# Fitting a minibinder to the copper resistance protein NlpE

The chemical problem on this Xanthomonadaceae NlpE is a mixed surface. Nonpolar side chains sit among serines, threonines, glutamines and arginines, so a binder has to bury greasy patches without stranding polar groups away from water.

Target sequence, possibly one domain of the protein: MNGKATILGVLAAVAAGLPAAPARARDACLVGSWSPVGNGAAEWVQRQAPGMKMMVTQQVATLRLGADGHYSLQSQVRAEAGNEGRSARSDGTFSARGSWSSADGKLTLAPTASTTDGKVELGAGNGPTTGFALPKSGAQATIHEYACKGDVLETRMPIPGVADPIVQRYRRQ

Starting minibinder, 79 residues: MSSSKRIRNRFPILVKEGIYLVVGYIEKYVDDDDDDEEYRAKLKKALKDMGVSIDVSGVDDEELELLLLMILLFMLIQL

The two are predicted to dock like this:
């Protein structure tokens, strides 16, 4: 007899059980400010092109994941690449902000605003250089597999058709 | 029947095109059939798709590869 009077109750319980957040809340471990350890993108590019040397010579960056679901990224990176007789040099300053969420071991970053400043300079050392402006970043959401424990965050971004994901490690600030 | 739709990667097309070209560069160790004009056109297309306006008349293919790798790096850093 209990089951037949509660069909409406079951629907109400289901509706009441799913507030504004998804079936699971954002991972509290992710909340905070994070500094990258090394440069996972540069390591990945170097593995894809082992005949060229690439090095990040300066990096200052902060990824902030707010408890309110807002994120920001500020990044300044200087890098060099080359082989015998040819070189490229760049520094770039980037910012992004928007929303973030997490579910099922995935971190989603959805930017609503971004800036990109800097250029790549090509040169043979003591000759004239040719400069090319860094392109403005896109405003597309990205999805990262992640592991977060204490003061350590690791993200993995799969690349279609490539066995190796991009892996970025962070330390909590 | 499960007519499953592939969930496409939400990676920007510009970064995705550059990644395919970097992968193709590495596989070039086993692919000797690309002619120089076709290869250069692929490099220029990837750069253009990543939003780099290119006057490349004075830039050789090796420099263009370095440019592509640096642009790819900086696009990936923002992810």
């Amino acid at each position: 007899m209990n089951g037949k009077a509660t069909i409406l109750g079951v629907l109400a319980a289901v509706a009441a059980g799913l507030p504004a957040a998804p079936a699971r809340a954002r991972d509290a471990c992710l909340v905070g400010s994070w500094s990258p350890v090394g440069n996972g993108a540069a390591e990945w590019v170097q593995r894809q092109a082992p005949g060229m040397k690439m090095m990040v010579t300066q990096q200052v960056a902060t990824l902030r994941l707010g408890a309110d679901g807002h994120y920001s990224l500020q990044s300044q990176v200087r890098a060099e690449a080359g082989n015998e007789g040819r070189s490229a040099r760049s520094d770039g300053t980037f910012s992004a902000r928007g929303s973030w969420s997490s579910a099922d071991g995935k971190l989603t970053l959805a930017p609503t605003a971004s800036t990109t400043d800097g250029k790549v300079e090509l040169g043979a050392g003591n000759g004239p250089t040719t400069g090319f402006a860094l392109p403005k970043s896109g405003a597309q959401a990205t999805i990262h597999e992640y592991a977060c424990k204490g003061d350590v965050l690791e993200t993995r971004m799969p690349i279609p058709g490539v066995a190796d994901p991009i892996v970025q490690r962070y330390r909590r600030q | 029947m499960s007519s499953s739709k592939r969930i496409r990667n939400r990676f920007p097309i510009l970064v995705k095109e550059g990644i395919y070209l970097v992968v193709g560069y590495i596989e070039k160790y086993v692919d000797d059939d690309d002619d120089d004009e076709e290869y250069r056109a692929k490099l220029k297309k990837a750069l253009k798709d990543m939003g780099v306006s290119i006057d490349v008349s004075g830039v050789d293919d090796e420099e263009l590869e370095l440019l592509l790798l640096m642009i790819l790096l900086f696009m990936l850093i923002q992810l």

Every structure and effect on binding here is a computed best guess rather than a measurement. Each mutant is made from the current lead, initially the starting design. Residues belong to the binder unless labelled as the target's.

## 1. p.Tyr25Phe and p.Gln78Tyr

According to the prediction, these mutations make the binder worse at holding the target. Gln78, at the end of helix 2, hydrogen-bonds to target Thr116 and Ser137. Tyrosine rests against target Phe94 and Thr116 but makes neither bond. In strand 2, Phe25 loses tyrosine's contact with target Met52. Either loss could matter.

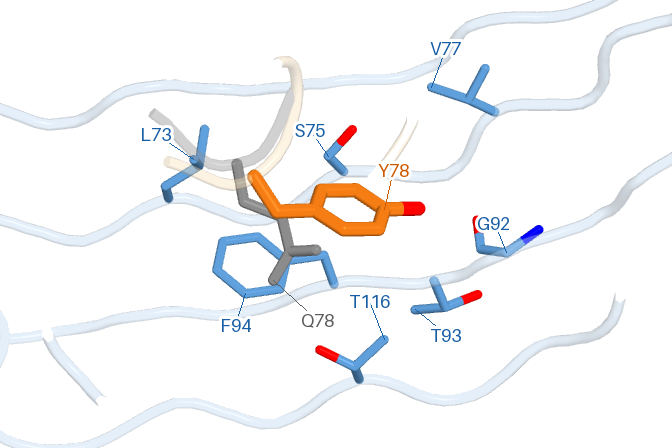
p.Gln78Tyr near target Phe94 and Thr116, with the old side chain gray, the new one orange and target residues blue. The close-ups each come from a single predicted structure, whose polar contacts are dashed; the description keeps to bonds found in a majority of the models.

## 2. p.Leu73Val and p.Leu76Ala

This mutant is one to drop, with weaker predicted binding. In helix 2, Leu73 lies against target Ala41, Ala42 and Met54; valine trades the two alanines for target Val45. Ala76 cannot reach target Trp44 and Ile166 as leucine does, and the binder shifts. The smaller side chains probably underfill this nonpolar patch.

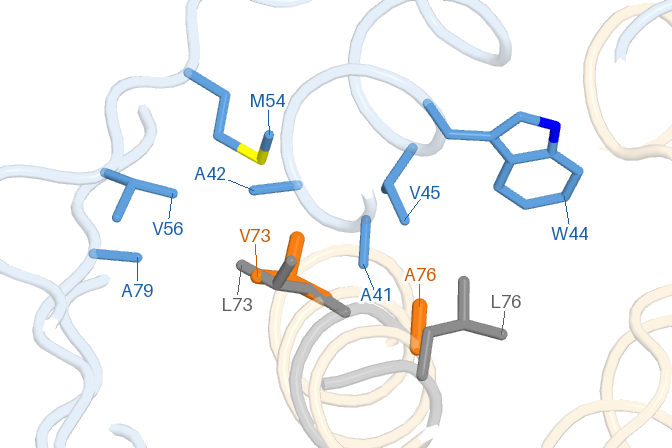
p.Leu73Val and p.Leu76Ala near target Ala41, Trp44, Val45 and Met54.

## 3. p.Leu76Gly and p.Leu79Met

Relative to the current lead, this pair gives a poorer predicted binder. Terminal Met79 keeps leucine's partners, target Thr142 and Met157. Gly76 gives up target Trp44 and Ile166, and the binder moves. Lost packing is again a plausible cause, and glycine also tends to destabilize helices.

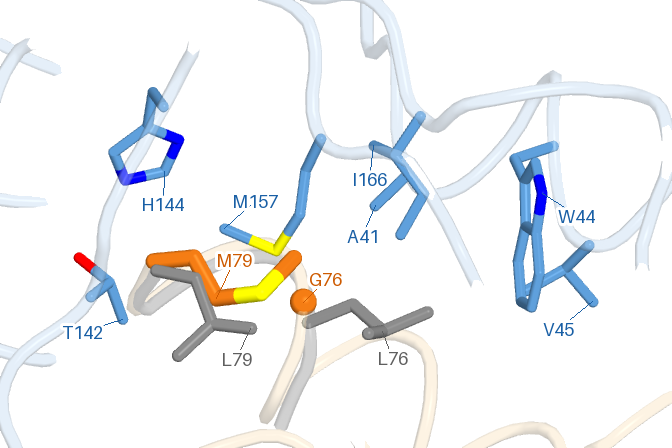
p.Leu76Gly and p.Leu79Met near target Trp44, Thr142, Met157 and Ile166.

## 4. p.Ser53Thr and p.Glu62Asp

The predicted outcome is essentially unchanged affinity, so the current lead stays. Loop residue Ser53 only grazes target Phe132, and threonine finds no lasting partner. In helix 2, the shorter Asp62 largely withdraws from target Arg86 but keeps a negative charge nearby, which may be enough.

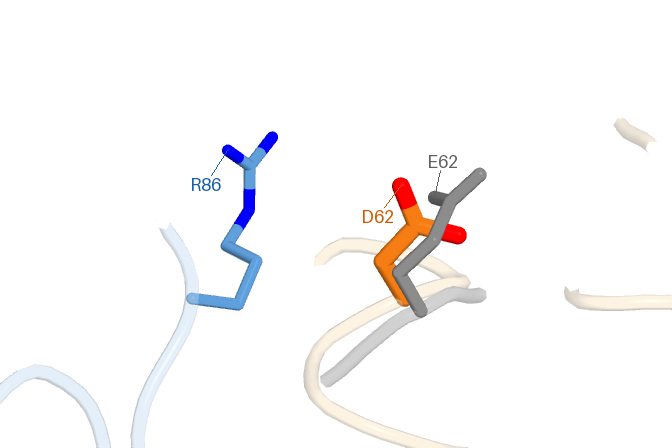
p.Glu62Asp beside target Arg86.

## 5. p.Asp55Leu and p.Leu66Asn

The computed call here is sharply reduced binding. Loop residue Asp55 only brushes target Phe132, whereas Leu66 in helix 2 covers target Ala81, Gly82, Arg86 and Ser87. Burying a polar amide there could be costly, but the mutant cannot be placed reliably, so its contacts are unknown.

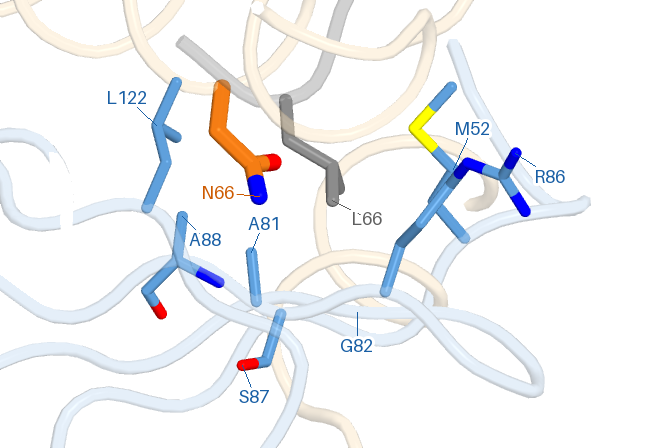
p.Leu66Asn, laid onto the earlier design's pose, near target Ala81, Gly82, Arg86 and Ser87.

## 6. p.Asp34Glu and p.Met70Leu

With these mutations, the binder is predicted to rank above the current lead, and both are carried forward. Position 34, in helix 1, has no stable target contact either way. In helix 2, Leu70 keeps most of methionine's partners, including target Ala79, Ala88 and Val120, and exchanges target Glu80 for Met54. The binder resettles, bringing Val23 onto target Trp44 and Leu69 onto target Met54. Branched, less flexible leucine may suit this alanine-rich stretch of sheet.

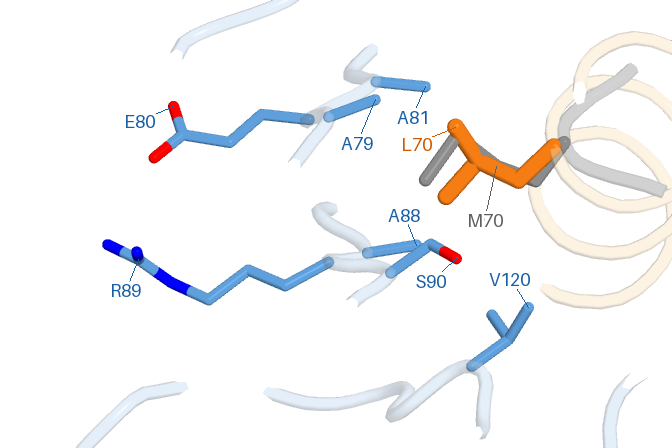
p.Met70Leu among target Ala79, Ala81, Ala88 and Val120.

## 7. p.Val59Leu and p.Asp60Glu

According to the prediction, this pair holds the target no better or worse, and it is not kept. Both loop residues retain their jobs: Leu59 touches target Leu122 and Phe132, and Glu60 preserves the salt bridge to target Arg86. Polar contacts gained elsewhere come with lost packing.

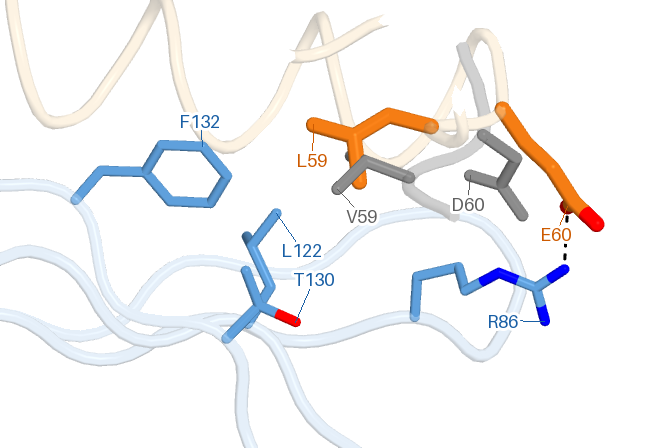
p.Val59Leu and p.Asp60Glu near target Arg86, Leu122 and Phe132.

## 8. p.Arg10Phe and p.Leu70Lys

Discard this mutant, as its modelled binding is far worse. Arg10, in strand 1, hardly reaches target Gln48, while Leu70 nestles against target Met54, Ala79 and Val120. Lysine would presumably bury a charge there, although no trustworthy complex emerges to confirm that.

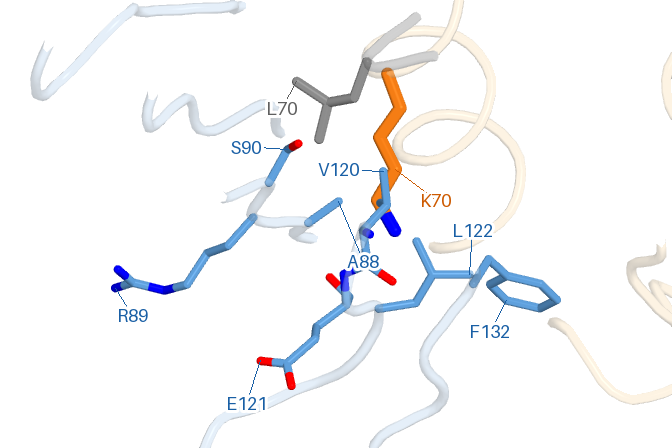
p.Leu70Lys, laid onto the earlier design's pose, near target Ala88, Ser90 and Val120.

## 9. p.Ile13Leu and p.Glu34Asp

Relative to the current lead, this is an equivalent predicted binder, and it is not adopted. Neither position 13, in strand 1, nor position 34 steadily touches the target before or after, though the binder shifts. Restoring Asp34 at no apparent cost hints that Leu70 matters more in mutant 6.

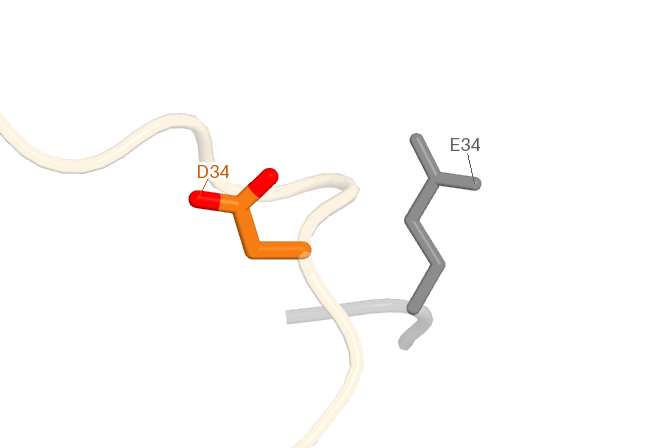
p.Glu34Asp, with the old binder laid onto the new pose and no target residue close enough to draw.

## 10. p.Val56Thr and p.Met75Phe

The predicted outcome is a gain of affinity, making this the current lead. Phe75, in helix 2, meets the same target residues as methionine, Pro135 and Ser137, while loop residue Thr56 loses valine's contact with target Phe132. The binder repositions, adding Tyr20 against target Gln140 and Met50 against target Pro135, but losing some other packing. Aromatic rings often stack well on proline, a plausible explanation, though neither mutation is tested alone.

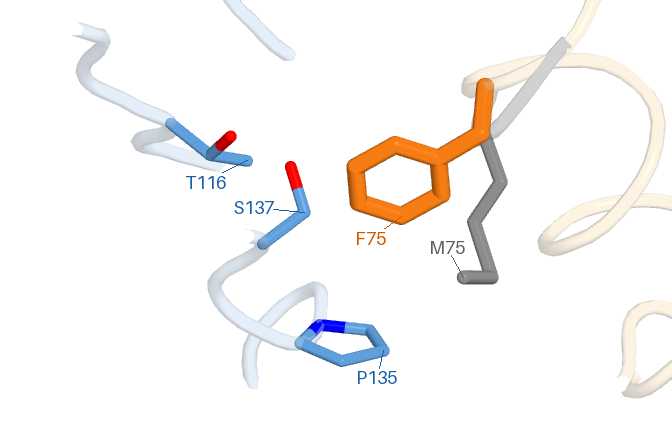
p.Met75Phe near target Thr116, Pro135 and Ser137.

## 11. p.Leu21Val and p.Tyr25Phe

For this strand 2 pair, the computed call is reduced binding. Leu21 touches target Ser137 and makes a backbone hydrogen bond to target Gln140, whereas valine only skims that glutamine. Tyr25 now hydrogen-bonds to target Gln48; phenylalanine lacks the necessary hydroxyl, though it stays against target Val162. Both changes may loosen the strand's grip.

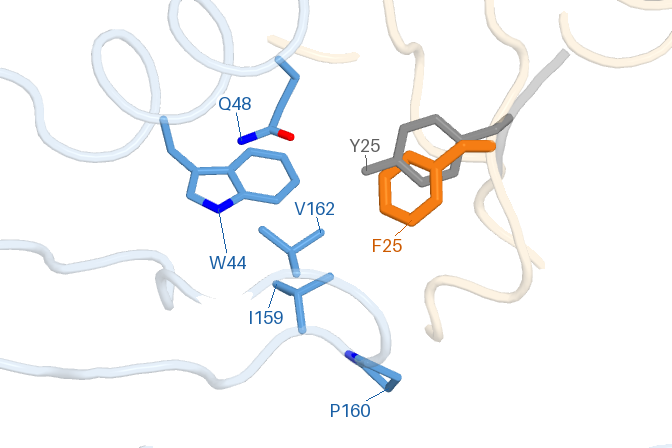
p.Tyr25Phe near target Trp44, Gln48, Ile159 and Val162.

## 12. p.Leu69Trp and p.Phe75Ile

With these mutations, the binder is expected to rank below the current lead. In helix 2, Trp69 keeps target Ala49 and Met52 but trades target Met54 for Val45 and Gln48. Ile75 loses target Pro135. The binder shifts, and strand 2 sheds contacts with target Gln140 and Trp44. Excess bulk at 69, the missing ring at 75, or both could be responsible.

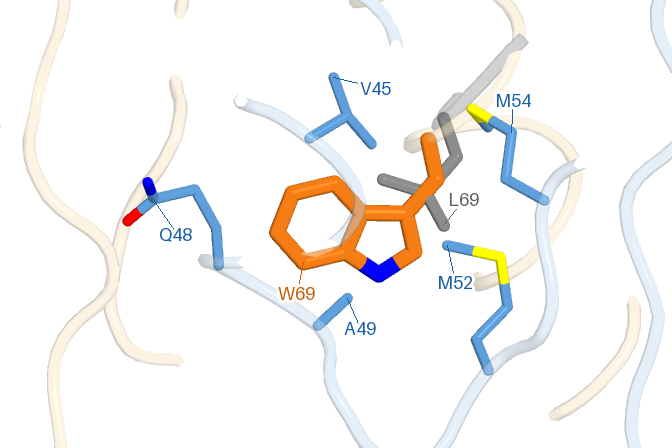
p.Leu69Trp among target Val45, Gln48, Ala49, Met52 and Met54.

## 13. p.Tyr20Phe and p.Tyr25Phe

According to the prediction, removing both hydroxyls leaves binding about the same, so the tyrosines stay. Phe20 slips away from target Gln140, and Phe25 again loses the bond to target Gln48. That bond therefore looks dispensable, casting suspicion on Val21 in mutant 11, although new strand 1 contacts with target Trp44 and Met52 may compensate here.

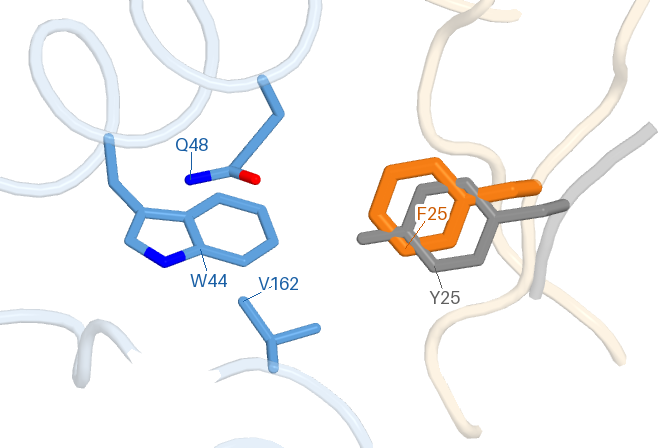
p.Tyr25Phe near target Trp44, Gln48 and Val162.

## 14. p.Leu21Ile and p.Leu72Ile

This mutant is dropped for weaker predicted binding. Ile21 touches target Gln140 but lacks leucine's backbone hydrogen bond and its contact with target Ser137. In helix 2, Ile72 loses target Val45. Size and greasiness are unchanged, so branching closer to the backbone is the likely problem.

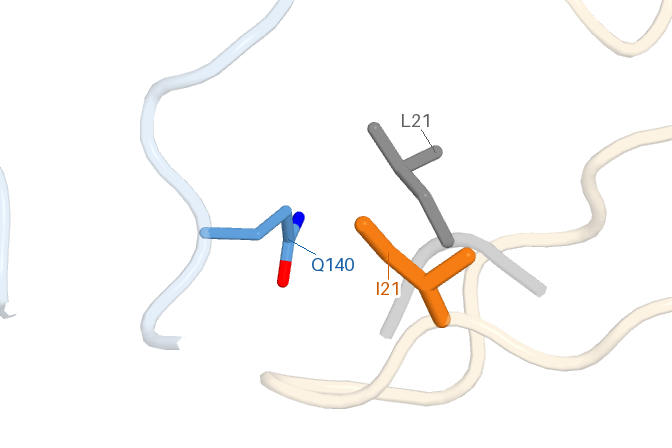
p.Leu21Ile beside target Gln140, with the old binder laid onto the new pose.

## 15. p.Pro12Glu and p.Ile71Met

Relative to the current lead, this is modelled as a poorer binder. Pro12, in strand 1, sits on target Gln48 and Ala49, while glutamate moves to target Pro160. In helix 2, Met71 keeps target Phe132 and Pro135 and adds target Val120 and Leu134. However, the binder shifts and strand 2 loses contacts with target Gln140 and Trp44, which may outweigh the extra packing.

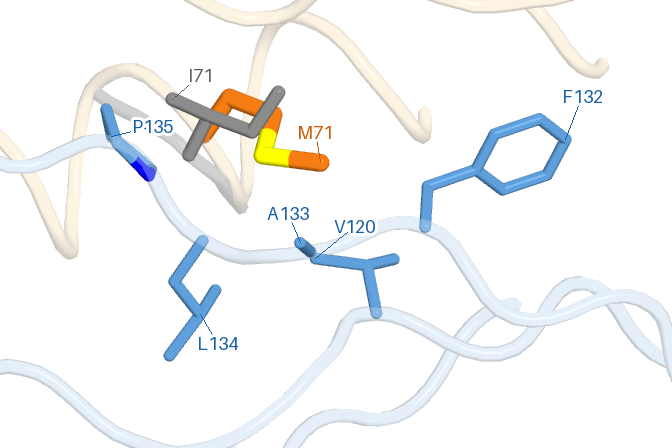
p.Ile71Met among target Val120, Phe132, Leu134 and Pro135.

## 16. p.Asp60Ser and p.Gln78Leu

The predicted outcome is a large loss of affinity. Ser60 replaces a salt bridge to target Arg86 with a hydrogen bond, and Glu62 loses its bridge to the same arginine. Leu78 still meets target Phe94 but cannot make the hydrogen bond that Gln78 now forms with target Ser75. Weakening polar anchors at both ends of helix 2 may explain the size of the drop.

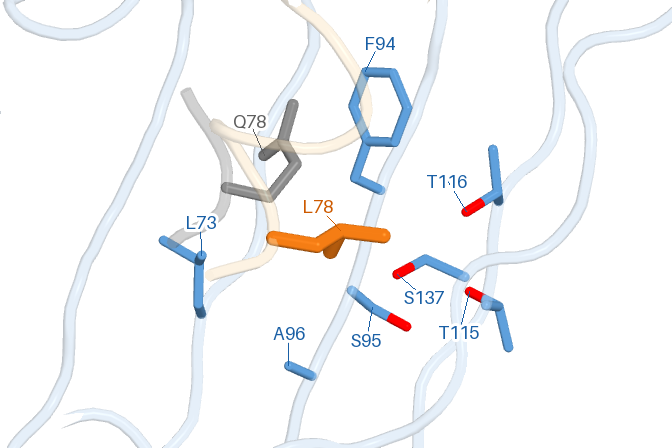
p.Gln78Leu near target Phe94, Thr116 and Ser137.

## The resulting design

The best design is mutant 10, carrying p.Asp34Glu, p.Val56Thr, p.Met70Leu and p.Met75Phe. It is predicted to bind far better than the start, with a confidently modelled interface.

Final sequence: MSSSKRIRNRFPILVKEGIYLVVGYIEKYVDDDEDDEEYRAKLKKALKDMGVSIDTSGVDDEELELLLLLILLFFLIQL

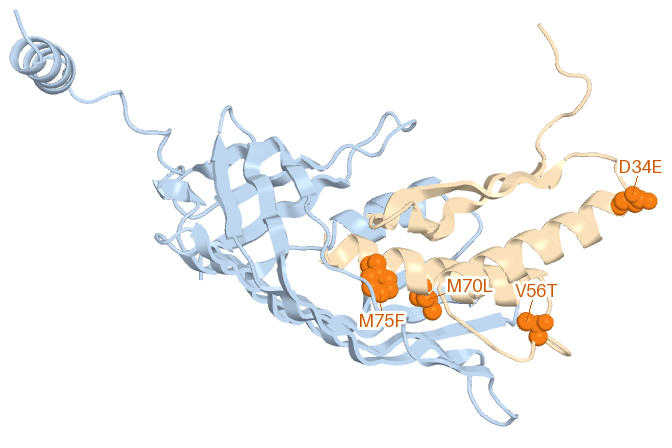
The final complex, with the target pale blue, the binder pale orange and side chains that differ from the start as orange spheres.

## What this target wants

The predictions favor a hydrophobic face on helix 2. Leu66 and Leu70 cover the target's alanine-rich strands, while Leu69, Leu72, Leu73 and Leu76 line the region around target Trp44, Val45 and Met54. Phe74 meets target Phe94, and Phe75 meets target Pro135.

Around that face, they favor acidic residues at 60 and 62 for target Arg86, with either length tolerated, a hydrogen-bonding glutamine at 78, and leucine at 21 beside target Gln140.

Because the mutations come in pairs, individual blame remains an inference. Still, the predictions argue against polar or charged residues at 66 and 70, very small ones at 76, tryptophan at 69, and branching next to the backbone at 21, 72, 73 and 75.